# Fitting a nanobody to PqqD from Hydrogenobacter thermophilus

A helical valine, with an aspartate close by, sets the character of this site: hydrophobic side chains amid acidic ones. The target is coenzyme PQQ synthesis protein D (PqqD) from Hydrogenobacter thermophilus, and the binder is a nanobody.

Target sequence: MIEYEKIPILKKGVVLRETANRKLLLIPEGYIELDDVSWDILRRCDGTKKLGEIIEELKSVYTGDPKIIEEDTLQLLMELKKECLLDFFSS

Starting nanobody: DVQLQASGGGSVQAGGSLRLSCVASQNVRRFLEMGWYRQVPGSQRERVALIVFGNTNYAGSVEGRFTISRDNAKNSIYLQMNNLKPEDSAVYYCRASLLGTYWGQGTQVTVSS

The two are predicted to dock like this:
Amino acid sequence: MIEYEKIPILKKGVVLRETANRKLLLIPEGYIELDDVSWDILRRCDGTKKLGEIIEELKSVYTGDPKIIEEDTLQLLMELKKECLLDFFSS
Amino acid sequence: DVQLQASGGGSVQAGGSLRLSCVASQNVRRFLEMGWYRQVPGSQRERVALIVFGNTNYAGSVEGRFTISRDNAKNSIYLQMNNLKPEDSAVYYCRASLLGTYWGQGTQVTVSS
């Protein structure tokens, strides 16, 4: 997997916020309301973990087909990268 | 853009069954989270059933009676509702999310005693 050794992190100005029953991704243009699983994935993208480590944590927390967990996680992160909200770094 | 079209609502007597359908304009495989919510006037929309990472989750009030499923070939998700009760009466909404949330327009379910 090309990105497994890289460290995903939200870009500057992109911040997770949780209030009462709402989970938000704050962006320069406003916000995106997140479902619980997207929030859980993104809170792990704090610059301290490789993508491979994040996926293994998700496999340990969620029941389901490990391949689906991996594919869905990658799909979310690649969509954020496409929107310039997240990047991947080496080391 | 993503469009969700919900259908299958109607009136039924208590103990009856209904099957709700939600057809997506995009491949349902692409969504991280899909599910059904319901709302009674004057109340918040509540979660009924959810598919995440291929696993199903249900509200306690419907567990054992409702079944959510996905058919990728038909770009659809379904809610099979069995042993319906008057308290299940509500407008039912399908929901899907991947970097944002999309809602269907809702379908009315009315269960009479």

All structures here are computed, and each outcome is an assessment of the modelled interface, not a measurement. Numbering runs sequentially along each chain, without an antibody scheme.

At the start, binder residues L32 in CDR1 and V52 and F53 in CDR2 gather around that valine, target V37. In CDR3, L98 and L99 lie against the helix carrying target L76, E79 and L80.

## The CDR3 edge and the surface around target V37

The first variant, G100R, greatly increases predicted affinity and becomes the current lead. The glycine only grazes target I32 and E33, whereas arginine rests against I32 and forms a salt bridge with target E83. Its length and charge probably both help. Elsewhere, binder R30 gains a salt bridge to target D72, while binder R29 loses one to target E71.

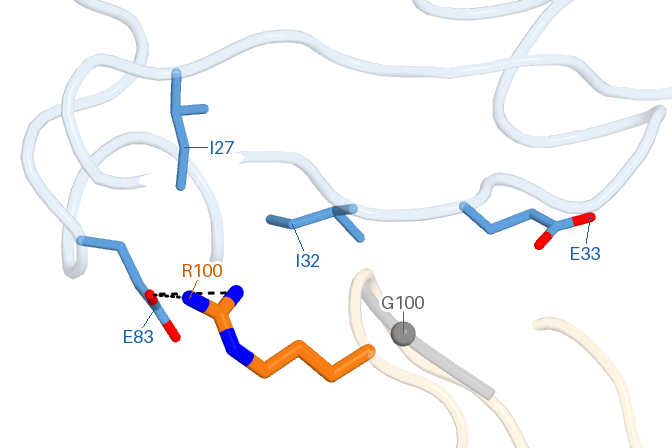
G100R, with the old residue in gray, the new in orange, and target I27, I32, E33 and E83 in blue. These views use one predicted model apiece and draw its polar contacts as dashes; the text goes by what most predictions agree on, which may be fewer bonds.

L32S, in CDR1, scores far below the current lead. Leucine nestles against target V37, S38 and I41, and with serine the nanobody cannot be placed reliably. A small polar group probably leaves this greasy patch uncovered.

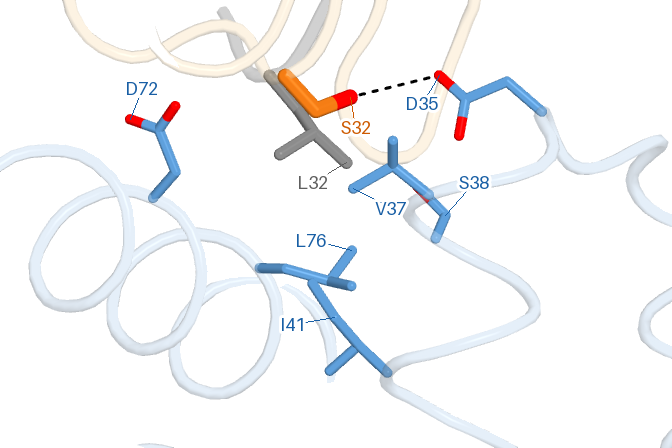
L32S beside target V37, S38, I41 and D72.

With F31I+V52G, predicted affinity decreases sharply. Binder F31 only brushes target D72, while V52 presses on target V37. The variant has no dependable binding mode. Losing the valine contact is a plausible cause, but the changes are not tested separately.

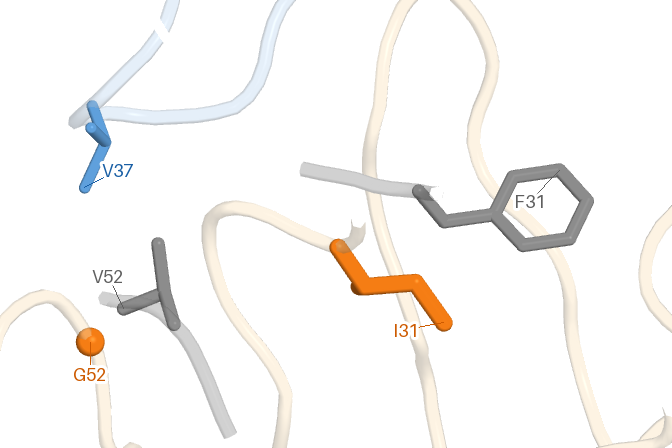
F31I+V52G with target V37.

## CDR3 and CDR2 along the target's helices

L99V leaves predicted affinity about where it was, so leucine stays. Valine keeps this CDR3 position's contacts with target I32, E79 and L80 and gives up the one with E83, which appears dispensable.

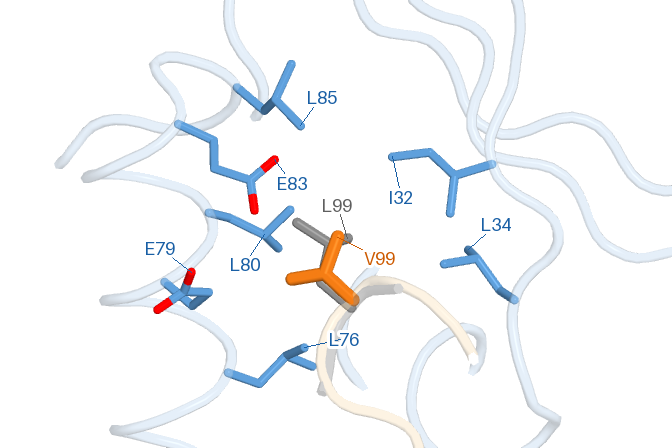
L99V among target I32, E79, L80 and E83.

Next door, L98I scores below the current lead. Both side chains meet target Q75 and L76, but isoleucine, which branches closer to the backbone, misses E79. Shape may be the reason, though salt bridges also shift: binder R29 pairs with target E71 and D72, and binder R30 lets go of D72.

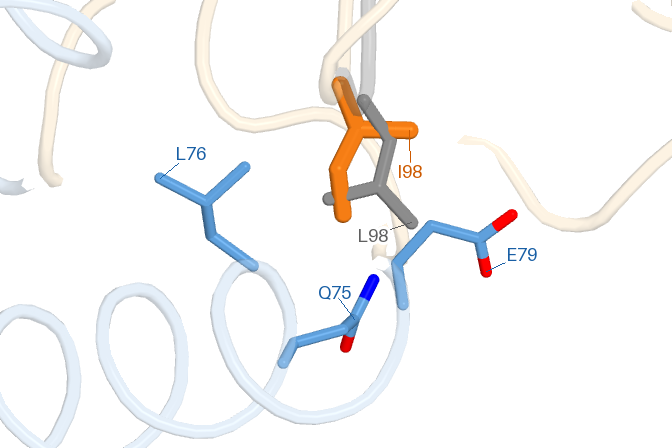
L98I against target Q75, L76 and E79.

F31T+S97K brings a large decrease in predicted affinity. Binder F31 is peripheral, while S97 in CDR3 hydrogen-bonds to target D35. Lysine might seem a natural partner for aspartate, yet no convincing complex emerges. It may be too long for the space, although F31T could share the blame.

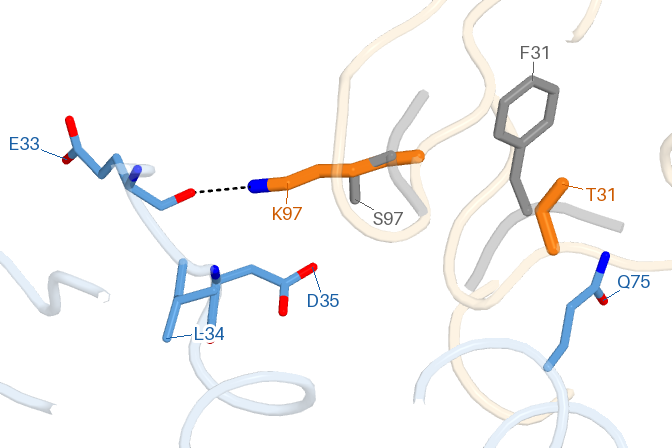
F31T+S97K with target E33, L34, D35 and Q75.

The CDR2 pair F53Y+N55K scores far below the current lead. Binder F53 sits among target V37, Y62, I69 and D72, and binder N55 hydrogen-bonds to the backbone of target T63. The variant's placement is uncertain. Burying a tyrosine hydroxyl could be costly, but the lysine's part is unknown.

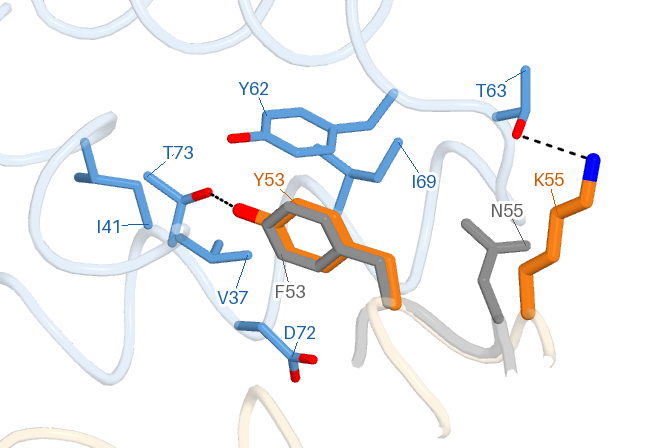
F53Y+N55K near target V37, Y62, T63, I69 and D72.

Predicted affinity decreases steeply with L99K. Leucine touches target I32, E79, L80 and E83, while the lysine variant finds no reliable fit despite those glutamates. Since valine is tolerated, the position seems to need a nonpolar side chain against I32 and L80.

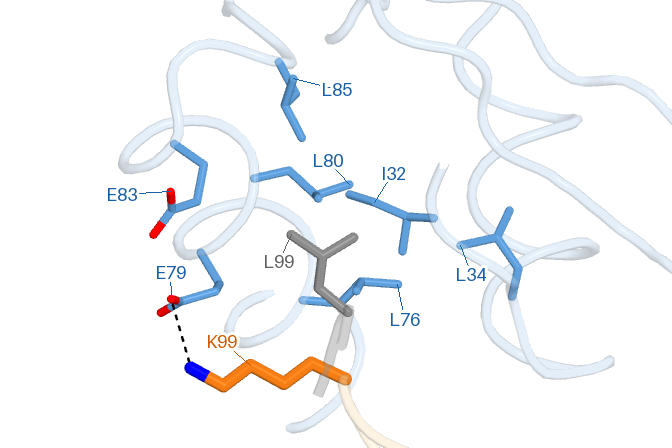
L99K among target I32, E79, L80 and E83.

## Opposite target D35

E33T increases predicted affinity and joins G100R in the current lead. The binder's CDR1 glutamate holds a negative charge close to target D35. Threonine instead hydrogen-bonds to that aspartate and touches target V37, so relief of repulsion is a likely explanation. Binder F53 also gains a backbone-to-backbone hydrogen bond with target D65, binder L98 gains a backbone hydrogen bond to target S38, and binder N55 settles against target T63.

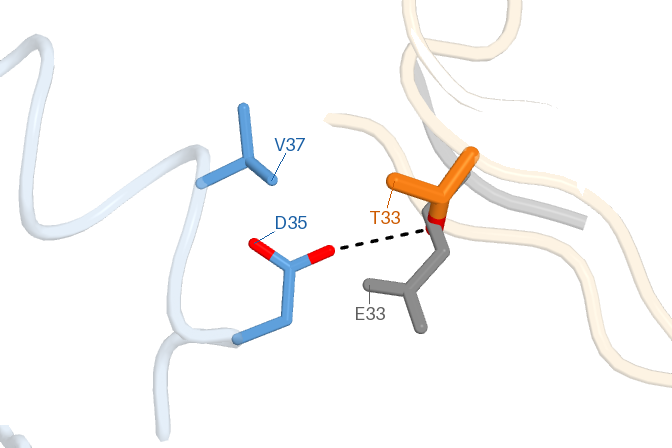
E33T facing target D35 and V37.

S97P scores far below this new lead, and its complex cannot be modelled with confidence. Proline removes the hydroxyl that bonds to target D35 and constrains the CDR3 backbone, either of which could matter.

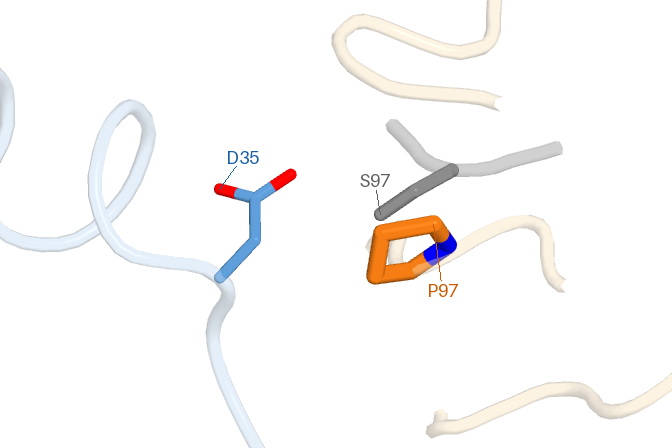
S97P beside target D35.

## The rim and its neighbors

R30T scores level with the current lead and is not kept. Threonine gives up the CDR1 arginine's packing against target Q75 but preserves the backbone hydrogen bond to it, which suggests that the long side chain adds little.

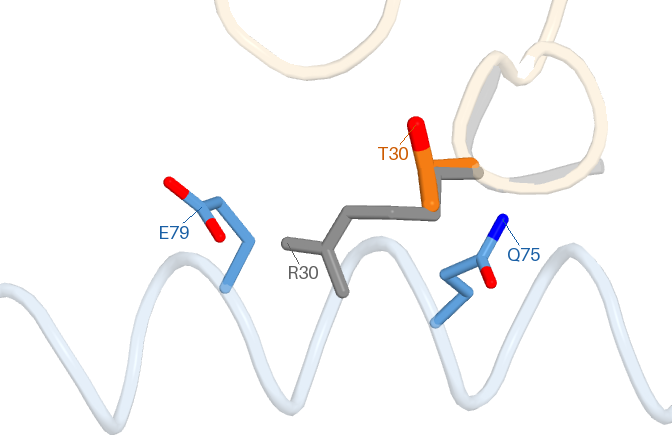
R30T near target Q75 and E79.

Predicted affinity is essentially unchanged by T56A, which is also set aside. Neither residue at this CDR2 position makes lasting contact with the target. The backbone bond between binder F53 and target D65 disappears at no evident cost.

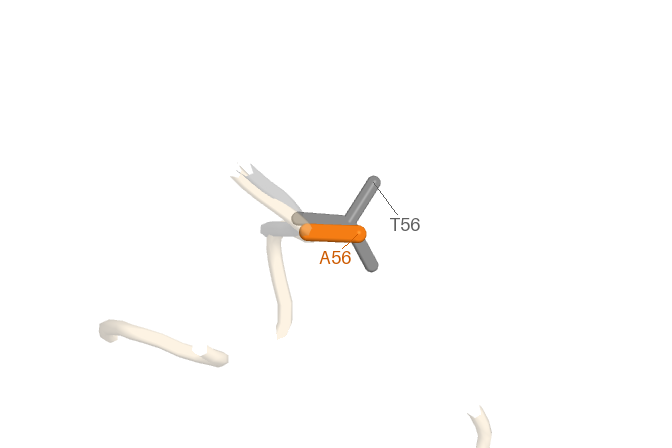
T56A, with no target residue close enough to draw.

R29I+R95Y decreases predicted affinity. Binder position 29 loses a faint contact with target Q75, and position 95 only skims target D35 either way. The cost may be indirect, since binder R30 loses its backbone bond to target Q75 and binder T33 comes away from target V37.

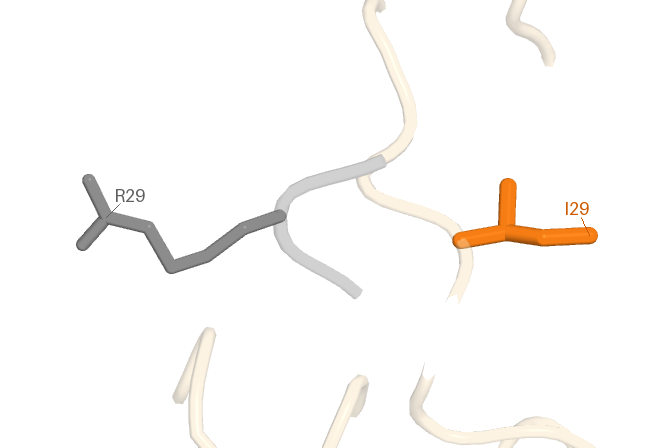
R29I, with the old binder laid onto the new pose.

R29Y+T33K scores far below the current lead. Tyrosine, like arginine, hardly reaches target Q75. Lysine lies against target D35 but lacks threonine's hydrogen bond and its contact with target V37, and the salt bridge from binder R100 to target E83 is lost too. An opposite charge near D35 is apparently not enough.

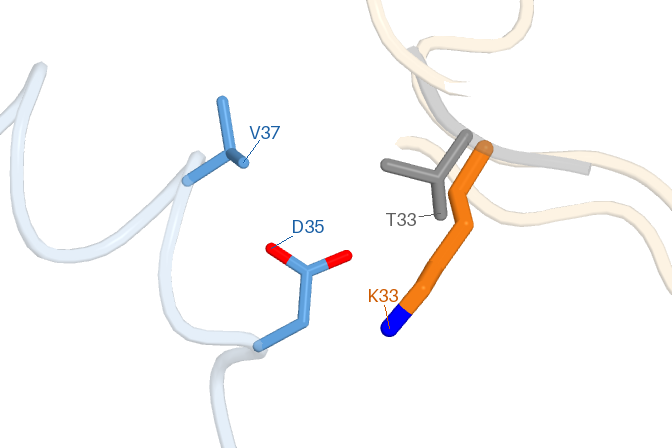
T33K facing target D35 and V37.

N55S makes no real difference to predicted affinity, and the lead stands. The binder's asparagine leans on target T63, while serine only grazes T63 and G64. Close contact with this target loop seems optional.

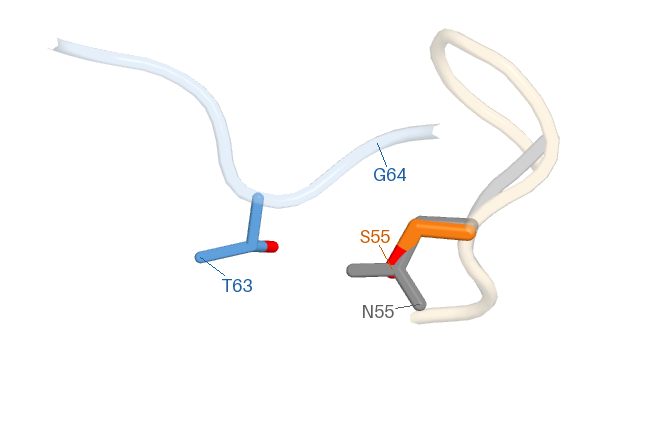
N55S beside target T63 and G64.

## From target D35 to the T63 loop

A large decrease in predicted affinity follows R95G+S97P. These CDR3 changes remove a glancing contact and a hydrogen bond, both with target D35, and leave no trustworthy pose. S97P alone scores far below the same lead, so it could account for the result.

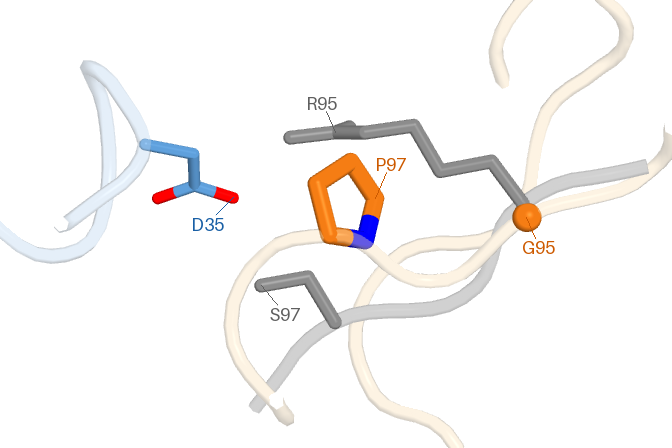
R95G+S97P near target D35, with the variant laid onto the earlier design's pose.

L32R scores far below the current lead. Leucine fits against target V37, S38, I41 and D72, whereas arginine yields no settled complex. Although D72 offers an opposite charge, the spot is probably too tight and hydrophobic for it.

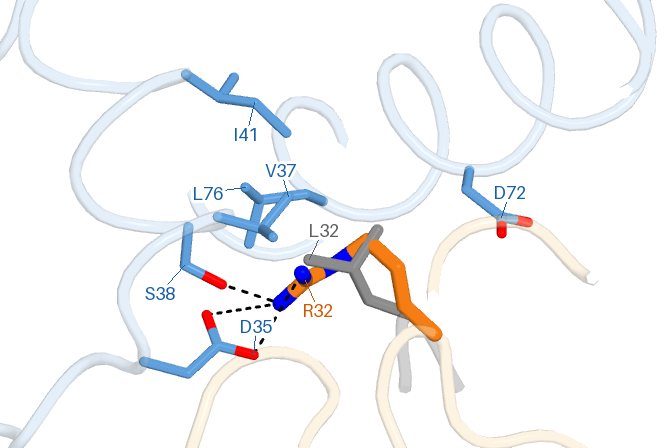
L32R among target V37, S38, I41 and D72.

With M34L+N55A, predicted affinity increases, and both changes enter the current lead. Binder position 34 has no persistent target contact before or after, and alanine at 55 trades packing against target T63 for a light touch on T63 and G64. Those contacts do not explain the gain. Binder F53 newly reaches target I68, so the loops may settle differently, but neither change can be credited alone.

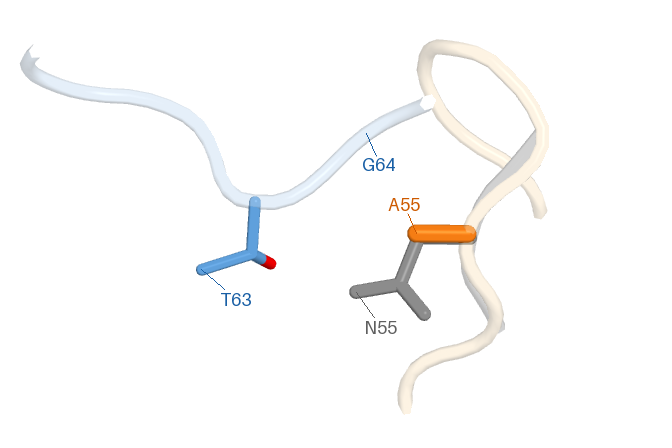
N55A beside target T63 and G64.

L32D+T33G greatly decreases predicted affinity. Aspartate keeps contact with target D72 but loses V37, S38 and I41, and it puts a negative charge near target D35. Glycine gives up threonine's contact with target V37. Lost packing and renewed repulsion probably combine.

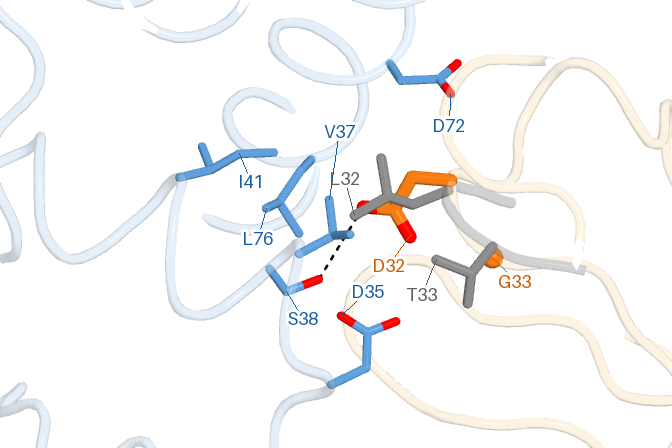
L32D+T33G with target D35, V37, S38, I41 and D72.

## The whole interface

The best design overall carries E33T+M34L+N55A+G100R and scores far above the start, with a confidently modelled interface.

Final nanobody: DVQLQASGGGSVQAGGSLRLSCVASQNVRRFLTLGWYRQVPGSQRERVALIVFGATNYAGSVEGRFTISRDNAKNSIYLQMNNLKPEDSAVYYCRASLLRTYWGQGTQVTVSS

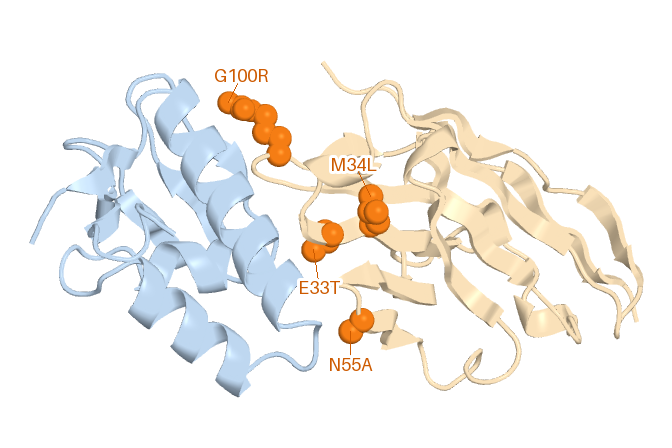
The final complex, with the target in pale blue, the binder in pale orange, and side chains that differ from the start as orange spheres.

The predictions favor a binder that surrounds target V37 with hydrophobic side chains. The clearest case is leucine at binder position 32, with V52 and F53 supported only by paired changes. Along the helix bearing target L76 and L80, they favor leucine over isoleucine at binder position 98, and either leucine or valine at 99.

Among polar residues, they favor arginine at 100, within reach of target E83, and small neutral side chains at 33 and 97 near target D35. Hydrogen bonds to D35 are not among the final design's contacts, so avoiding repulsion there may matter more than bonding. Binder positions 30, 55 and 56 tolerate smaller residues.

The changes to avoid are polar or charged side chains at binder position 32, lysine at 99, proline at 97, and acids facing target D35. Even on this acidic surface, added positive charge is predicted to help only where the side chain also fits.